# Substitutions in a nanobody directed at acylphosphatase

The target is acylphosphatase from Actinomycetes.

Target sequence: MIRVRAVVTGTVQGVGFRYATYREAQRLGLAGLVRNQADGGVEVEAEGDADAVGQLVTWLKAGPAHARVRQVRVSGREPRGDTGFEVEGDT

Starting nanobody, numbered sequentially along the chain: EVQLVESGGGLVQPGGSLTLSCAASGFTFSAYAIAWYRQAPGKKRELVAYIFKGGLGIYMKSVKGRFTISRDNAKNSVYLQMNSLRAEDTAVYYCAALYSSKLGNYWGQGTLVTVSS

All structures here are computed, and every outcome describes the predicted quality of an interface, untested by experiment.

## Round 1: I58V

I58V shortens a CDR2 side chain that rests against target strand residues V74 and S75. The predicted effect is positive, and the variant becomes the parent sequence. Valine keeps both contacts, although binder K64 loses its contact with target S75. The site may fit a smaller branched side chain more comfortably, but the contacts alone do not explain the gain.

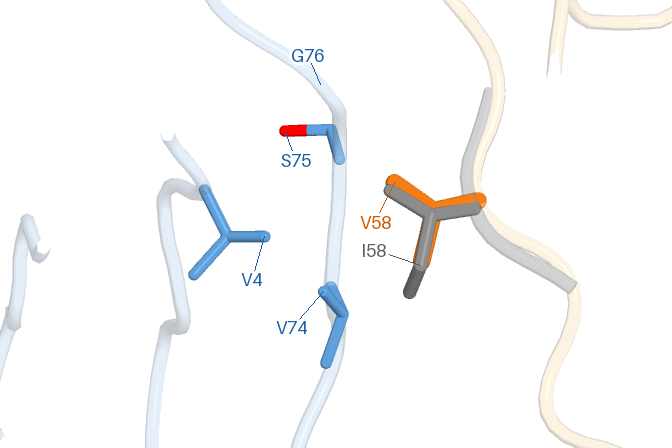
I58V beside target V4, V74, S75 and G76, with the old side chain gray, the new one orange and target residues blue. Throughout, dashed lines are the polar contacts of just the one model drawn; the text follows the consensus of the predictions, so the two can differ.

## Round 2: Y32L and S101R

Y32L alters a CDR1 residue with no stable target contact, while S101R replaces a CDR3 serine that hydrogen bonds to target D49 through both backbone and side chain. The predicted effect is neutral, so the parent sequence stays. L32 remains unengaged. R101 keeps the backbone bond, lies against target M1 and D49, and forms a salt bridge with D49. The cost of desolvating the charges may offset their attraction.

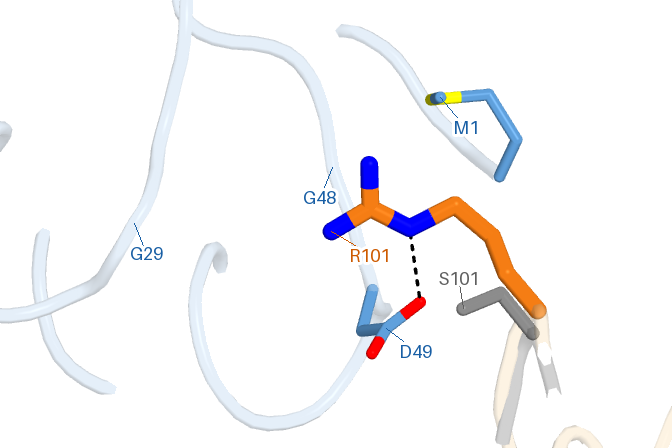
S101R with target M1, G29, G48 and D49.

## Round 3: F52L and Y59L

Two CDR2 aromatics change through F52L and Y59L. F52 sits against target I2, V53 and G54, and Y59 shares a backbone hydrogen bond with target G76. Together the substitutions have a negative predicted effect, and the nanobody cannot be placed reliably. Leucine may cover the hydrophobic patch less fully than phenylalanine, though this round cannot separate the two changes.

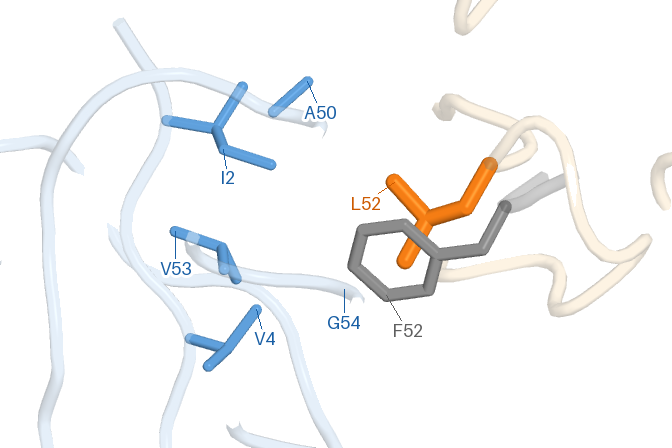
F52L among target I2, V4, A50, V53 and G54.

## Round 4: A33L and V58A

A33L enlarges a CDR1 residue that grazes target A50, and V58A trims the side chain lying on target V74 and S75. The predicted effect is strongly negative, with no dependable model of the complex. Crowding at position 33, lost packing at position 58, or both could be responsible.

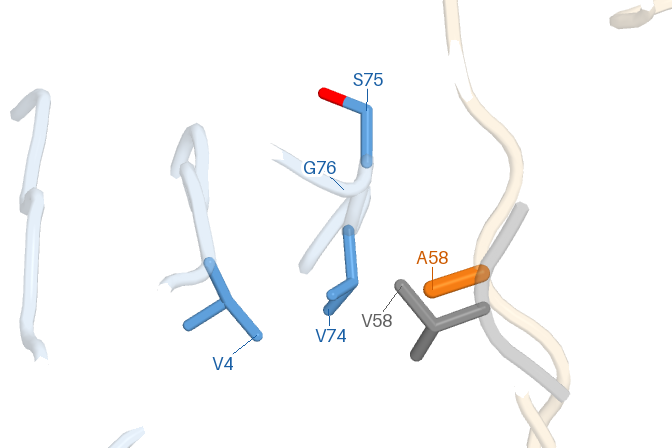
V58A beside target V4, V74, S75 and G76.

## Round 5: S101R

S101R now appears alone, replacing the serine that hydrogen bonds to target D49. Its predicted effect is neutral, and serine is retained. This time the arginine holds no lasting contact with the target. Since neither this model nor the salt-bridged one in round 2 differs appreciably in outcome from the parent sequence, polar contacts with D49 probably contribute little.

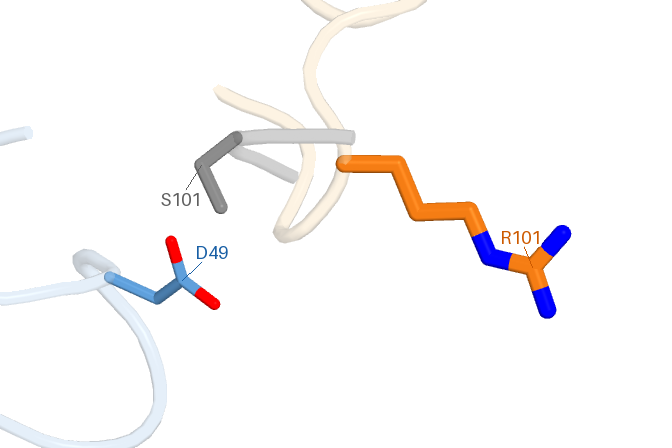
S101R and target D49.

## Round 6: S101R and K102P

This round combines S101R, at the hydrogen-bonding partner of target D49, with K102P, at a CDR3 lysine that has no regular target contact. The pair is negative in its predicted effect, and the binding orientation becomes uncertain. Because S101R alone is neutral, proline is the likelier cause, perhaps through its restriction of the loop backbone.

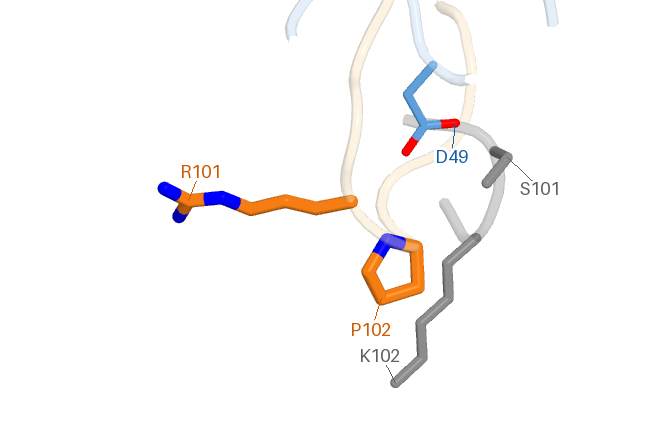
S101R and K102P laid onto the parent pose, with target D49.

## Round 7: Y59H

Y59H changes the CDR2 residue whose backbone pairs with that of target G76. Here the predicted effect is negative. The backbone hydrogen bond survives, and binder Y50 gains a hydrogen bond to the backbone of target R3, so the contacts do not account for the decline. The tyrosine ring may help support the nanobody's own structure.

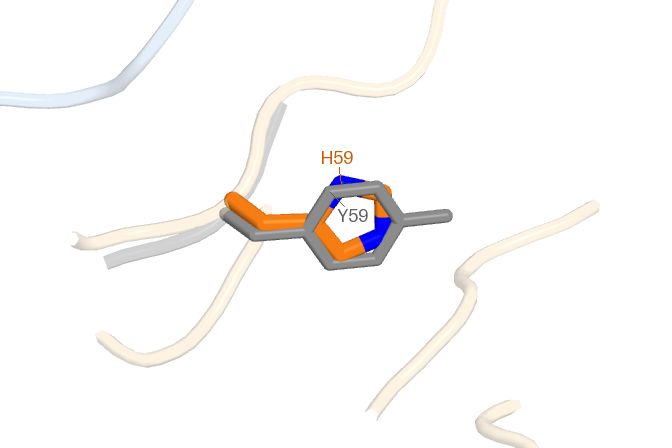
Y59H, with no target residue near enough to be drawn.

## Round 8: A31L

A31L adds hydrophobic bulk at a CDR1 position with no persistent target contact. The predicted effect is neutral, leaving the parent sequence unchanged. Leucine also fails to engage the target, presumably because this position lies outside the interface.

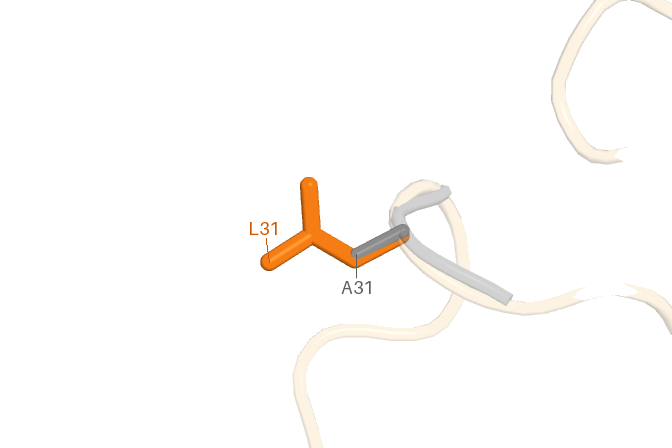
A31L, with no target residue within drawing range.

## Round 9: L56Y and V58I

L56Y puts an aromatic ring where a CDR2 leucine meets target V74, and V58I restores isoleucine against target V74 and S75. A strongly negative predicted effect follows, and no reliable pose emerges. Round 1 already places isoleucine below valine, so tyrosine's share is unclear. Two larger side chains may crowd the same stretch of target strand.

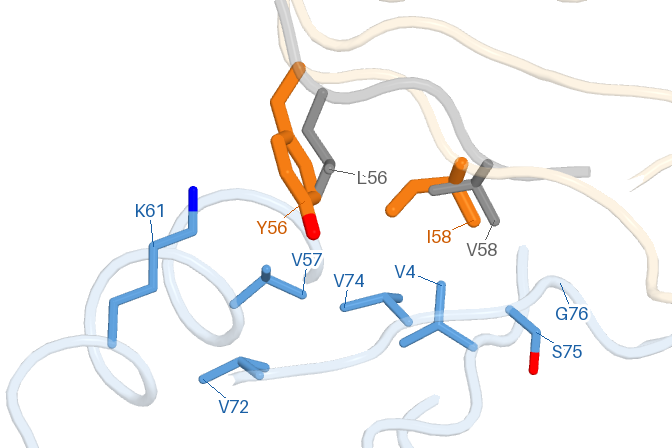
L56Y and V58I with target V4, V57, K61, V72, V74, S75 and G76.

## Round 10: V58H

V58H exchanges the valine on target V74 and S75 for an imidazole side chain. The predicted effect is strongly negative. The complex is too uncertain for new contacts to be assigned, but histidine is larger and more polar than valine and probably suits this closely packed site poorly.

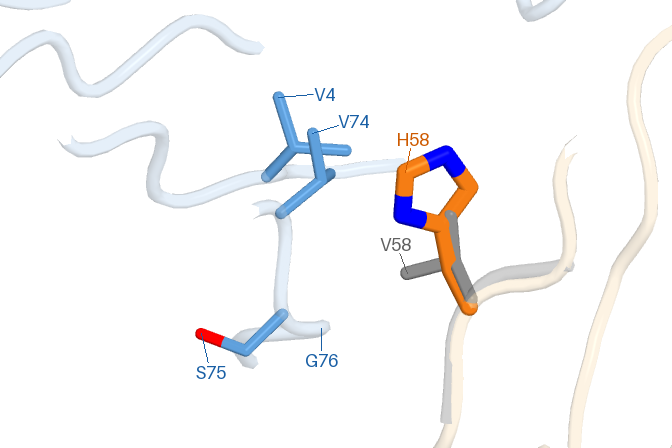
V58H laid onto the parent pose, beside target V4, V74, S75 and G76.

## Round 11: L98Y

In CDR3, L98Y replaces the leucine that leans on A50 of a target helix. Its predicted effect is sharply negative, and the nanobody has no well-defined placement. The small nonpolar surface of alanine suits an aliphatic partner, and there may be too little room for a rigid ring with a hydroxyl group.

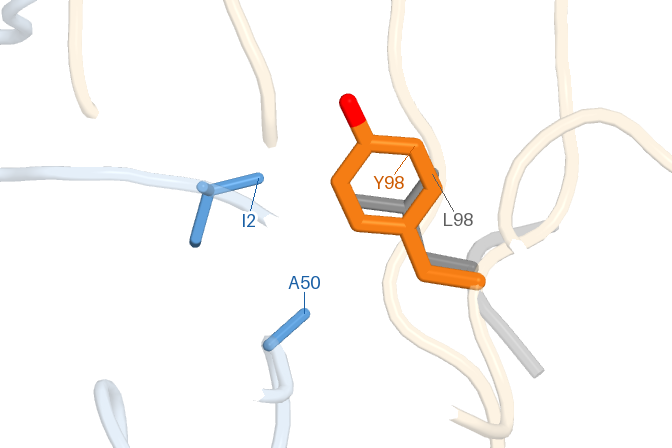
L98Y near target I2 and A50.

## Round 12: Y50G

Y50G removes the CDR2 side chain that covers target I2. The result is a strongly negative predicted effect, without a trustworthy pose. Glycine offers the isoleucine no side chain to pack against, so it probably leaves a gap and may also loosen the local backbone.

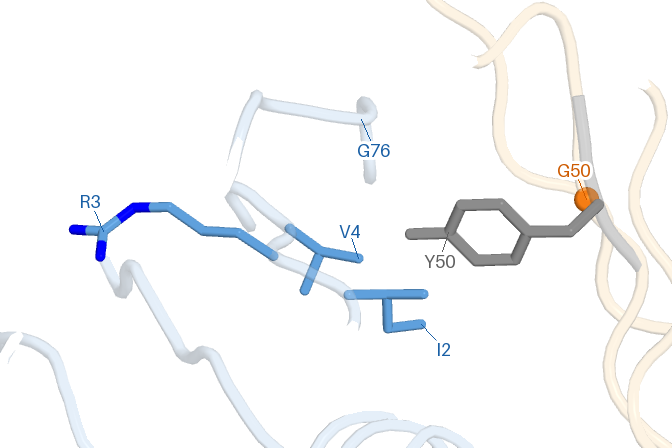
Y50G facing target I2, R3, V4 and G76.

## Round 13: Y50W

Y50W places a larger aromatic at the same position, where tyrosine contacts target I2. The predicted effect is strongly positive, and W50 joins V58 in the parent sequence. Tryptophan keeps the contact with I2 and also reaches target V4 and G76. Its broad indole appears to span a largely nonpolar strand surface that tyrosine covers only in part.

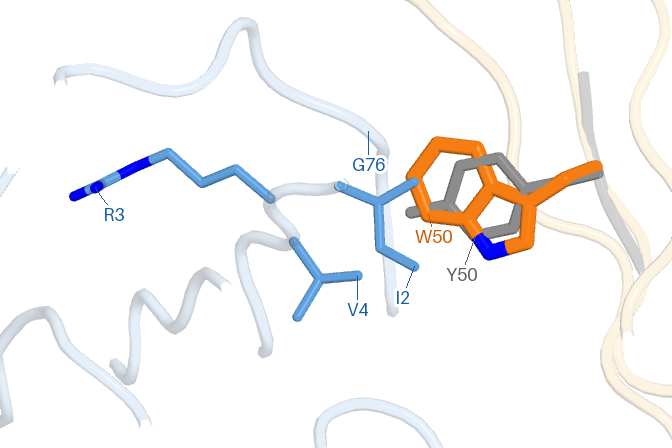
Y50W facing target I2, R3, V4 and G76.

## Round 14: V58N

V58N introduces an amide where valine meets target V74 and S75. Against the new parent sequence, the predicted effect is strongly negative, and the model gives no convincing arrangement of the chains. Asparagine is close to valine in size, which suggests that this site needs nonpolar character or beta branching as well as compactness.

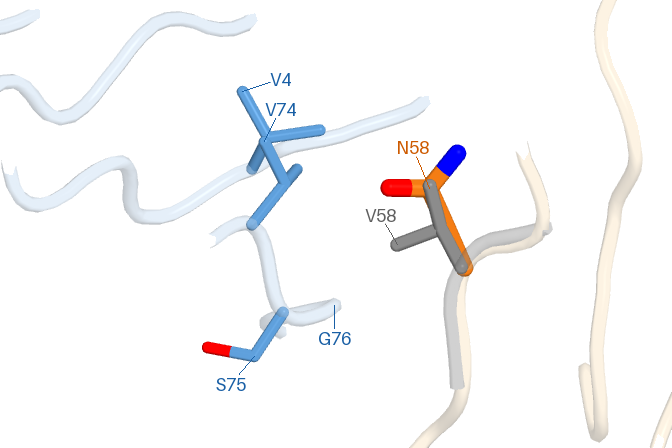
V58N laid onto the parent pose, beside target V4, V74, S75 and G76.

## Round 15: V58H and S100E

V58H again replaces the valine on target V74 and S75, now with S100E at a CDR3 serine that just brushes target D49. Their combined predicted effect is strongly negative, and the pose is unresolved. Given round 10, histidine could explain the whole loss. Repulsion between E100 and target D49 is possible but is not isolated here.

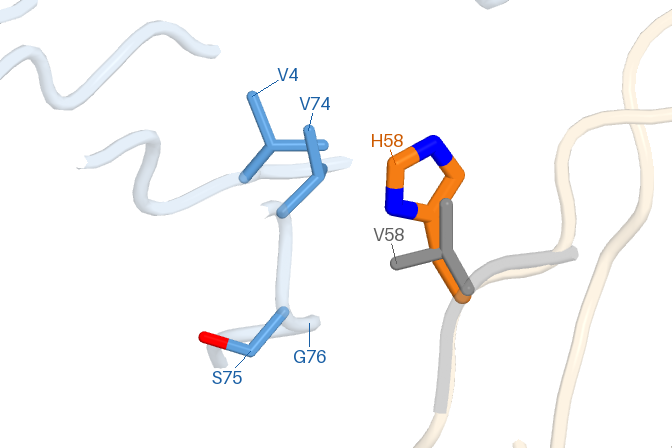
V58H superposed on the parent pose, with target V4, V74, S75 and G76.

## Round 16: W50V

W50V puts a small branched residue in place of the indole that spans target I2, V4 and G76. The predicted effect is markedly negative. Valine only skims I2, and binder L56 loses its contact with target V74. Hydrophobicity alone seems insufficient at position 50, where the predictions follow the reach and area of the side chain.

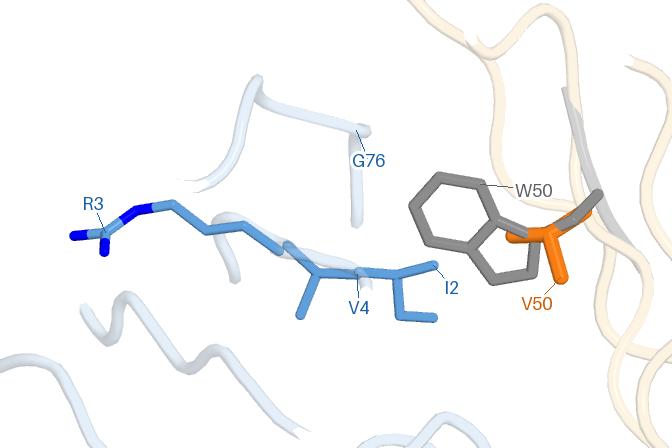
W50V facing target I2, R3, V4 and G76.

## Round 17: G54T and Y99R

G54T in the binder's CDR2 and Y99R in its CDR3 change two residues that lack sustained target contacts. The pair has a positive predicted effect, and both enter the parent sequence. T54 lightly touches T58 in the target helix, R99 makes no stable contact, and binder S101 loses its side-chain hydrogen bond to target D49. These small shifts do not explain the gain, and neither substitution can be credited separately.

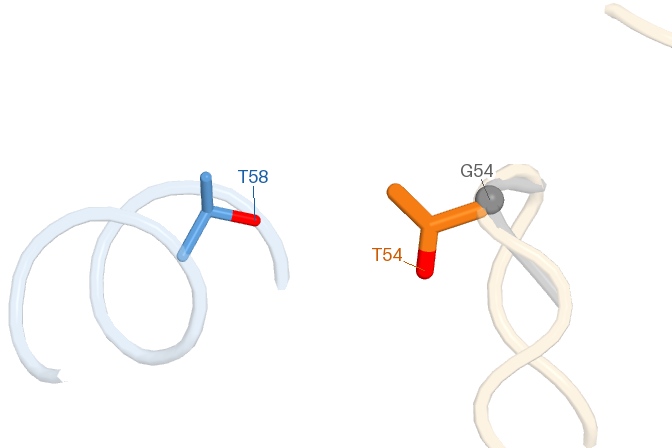
Binder G54T near target T58.

## Round 18: F52L

F52L alone replaces the ring that lies on target I2, V53 and G54. Its predicted effect is strongly negative. Leucine retains only the contact with target G54. Binder K64 also loses target S75, and binder K61 parts from target R77, ending both a packing contact and a close approach of like charges. The phenyl ring is probably needed to reach the target's strand and helix at once.

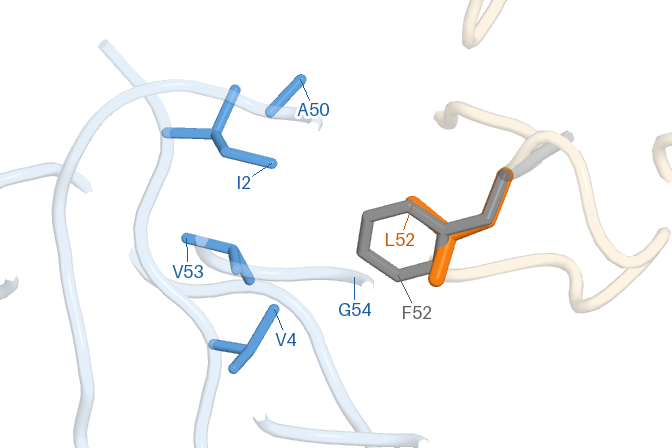
F52L with target I2, V4, A50, V53 and G54.

## Round 19: W50Y

W50Y returns tyrosine to the position where tryptophan covers target I2, V4 and G76. The reversal carries a strongly negative predicted effect. Tyrosine contacts only I2, and binder K64 no longer meets target S75. This mirrors round 13 and supports the inference that the wider indole surface accounts for the difference.

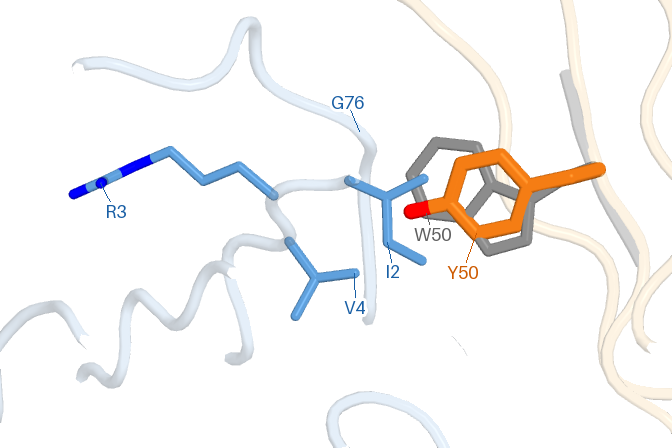
W50Y facing target I2, R3, V4 and G76.

## The best design and what the target favors

The best design is the round 17 variant, which carries Y50W, G54T, I58V and Y99R. Relative to the starting nanobody, the predicted effect is strongly positive, and the interface is modelled with confidence.

Final sequence: EVQLVESGGGLVQPGGSLTLSCAASGFTFSAYAIAWYRQAPGKKRELVAWIFKTGLGVYMKSVKGRFTISRDNAKNSVYLQMNSLRAEDTAVYYCAALRSSKLGNYWGQGTLVTVSS

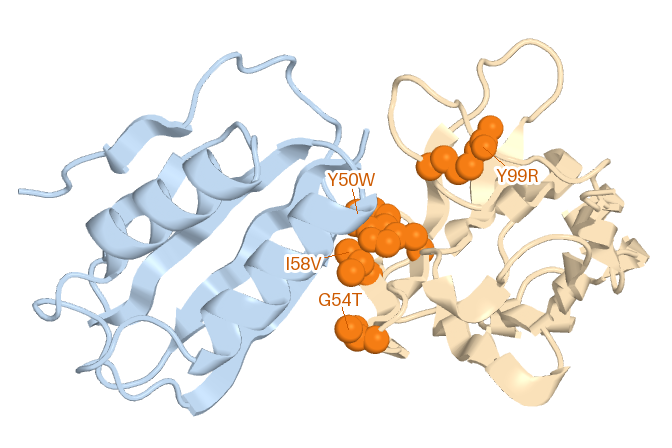
The final complex, with the target pale blue, the binder pale orange and side chains that differ from the start as orange spheres.

The predictions favor a binder that covers the target's nonpolar strand and helix surfaces with closely fitted CDR2 side chains. Position 50 does best as tryptophan, spanning target I2, V4 and G76, and position 52 as phenylalanine, linking target I2 with V53 and G54. Position 58 favors a compact, nonpolar valine against target V74 and S75. Tyrosine is preferred to histidine at position 59, although its hydrogen bond to target G76 uses the backbone. In CDR3, leucine at position 98 suits target A50 far better than tyrosine.

Around this core, the model retains a salt bridge from binder K53 to target D51, along with packing by binder L56, M60, K61 and K64, none of which is varied alone. Binder T54 and R99 are favored as a pair, while leucine at position 31 and arginine at position 101 bring no predicted benefit. The predictions argue against smaller side chains at positions 50 and 52, polar or bulkier ones at 58, and probably proline at 102.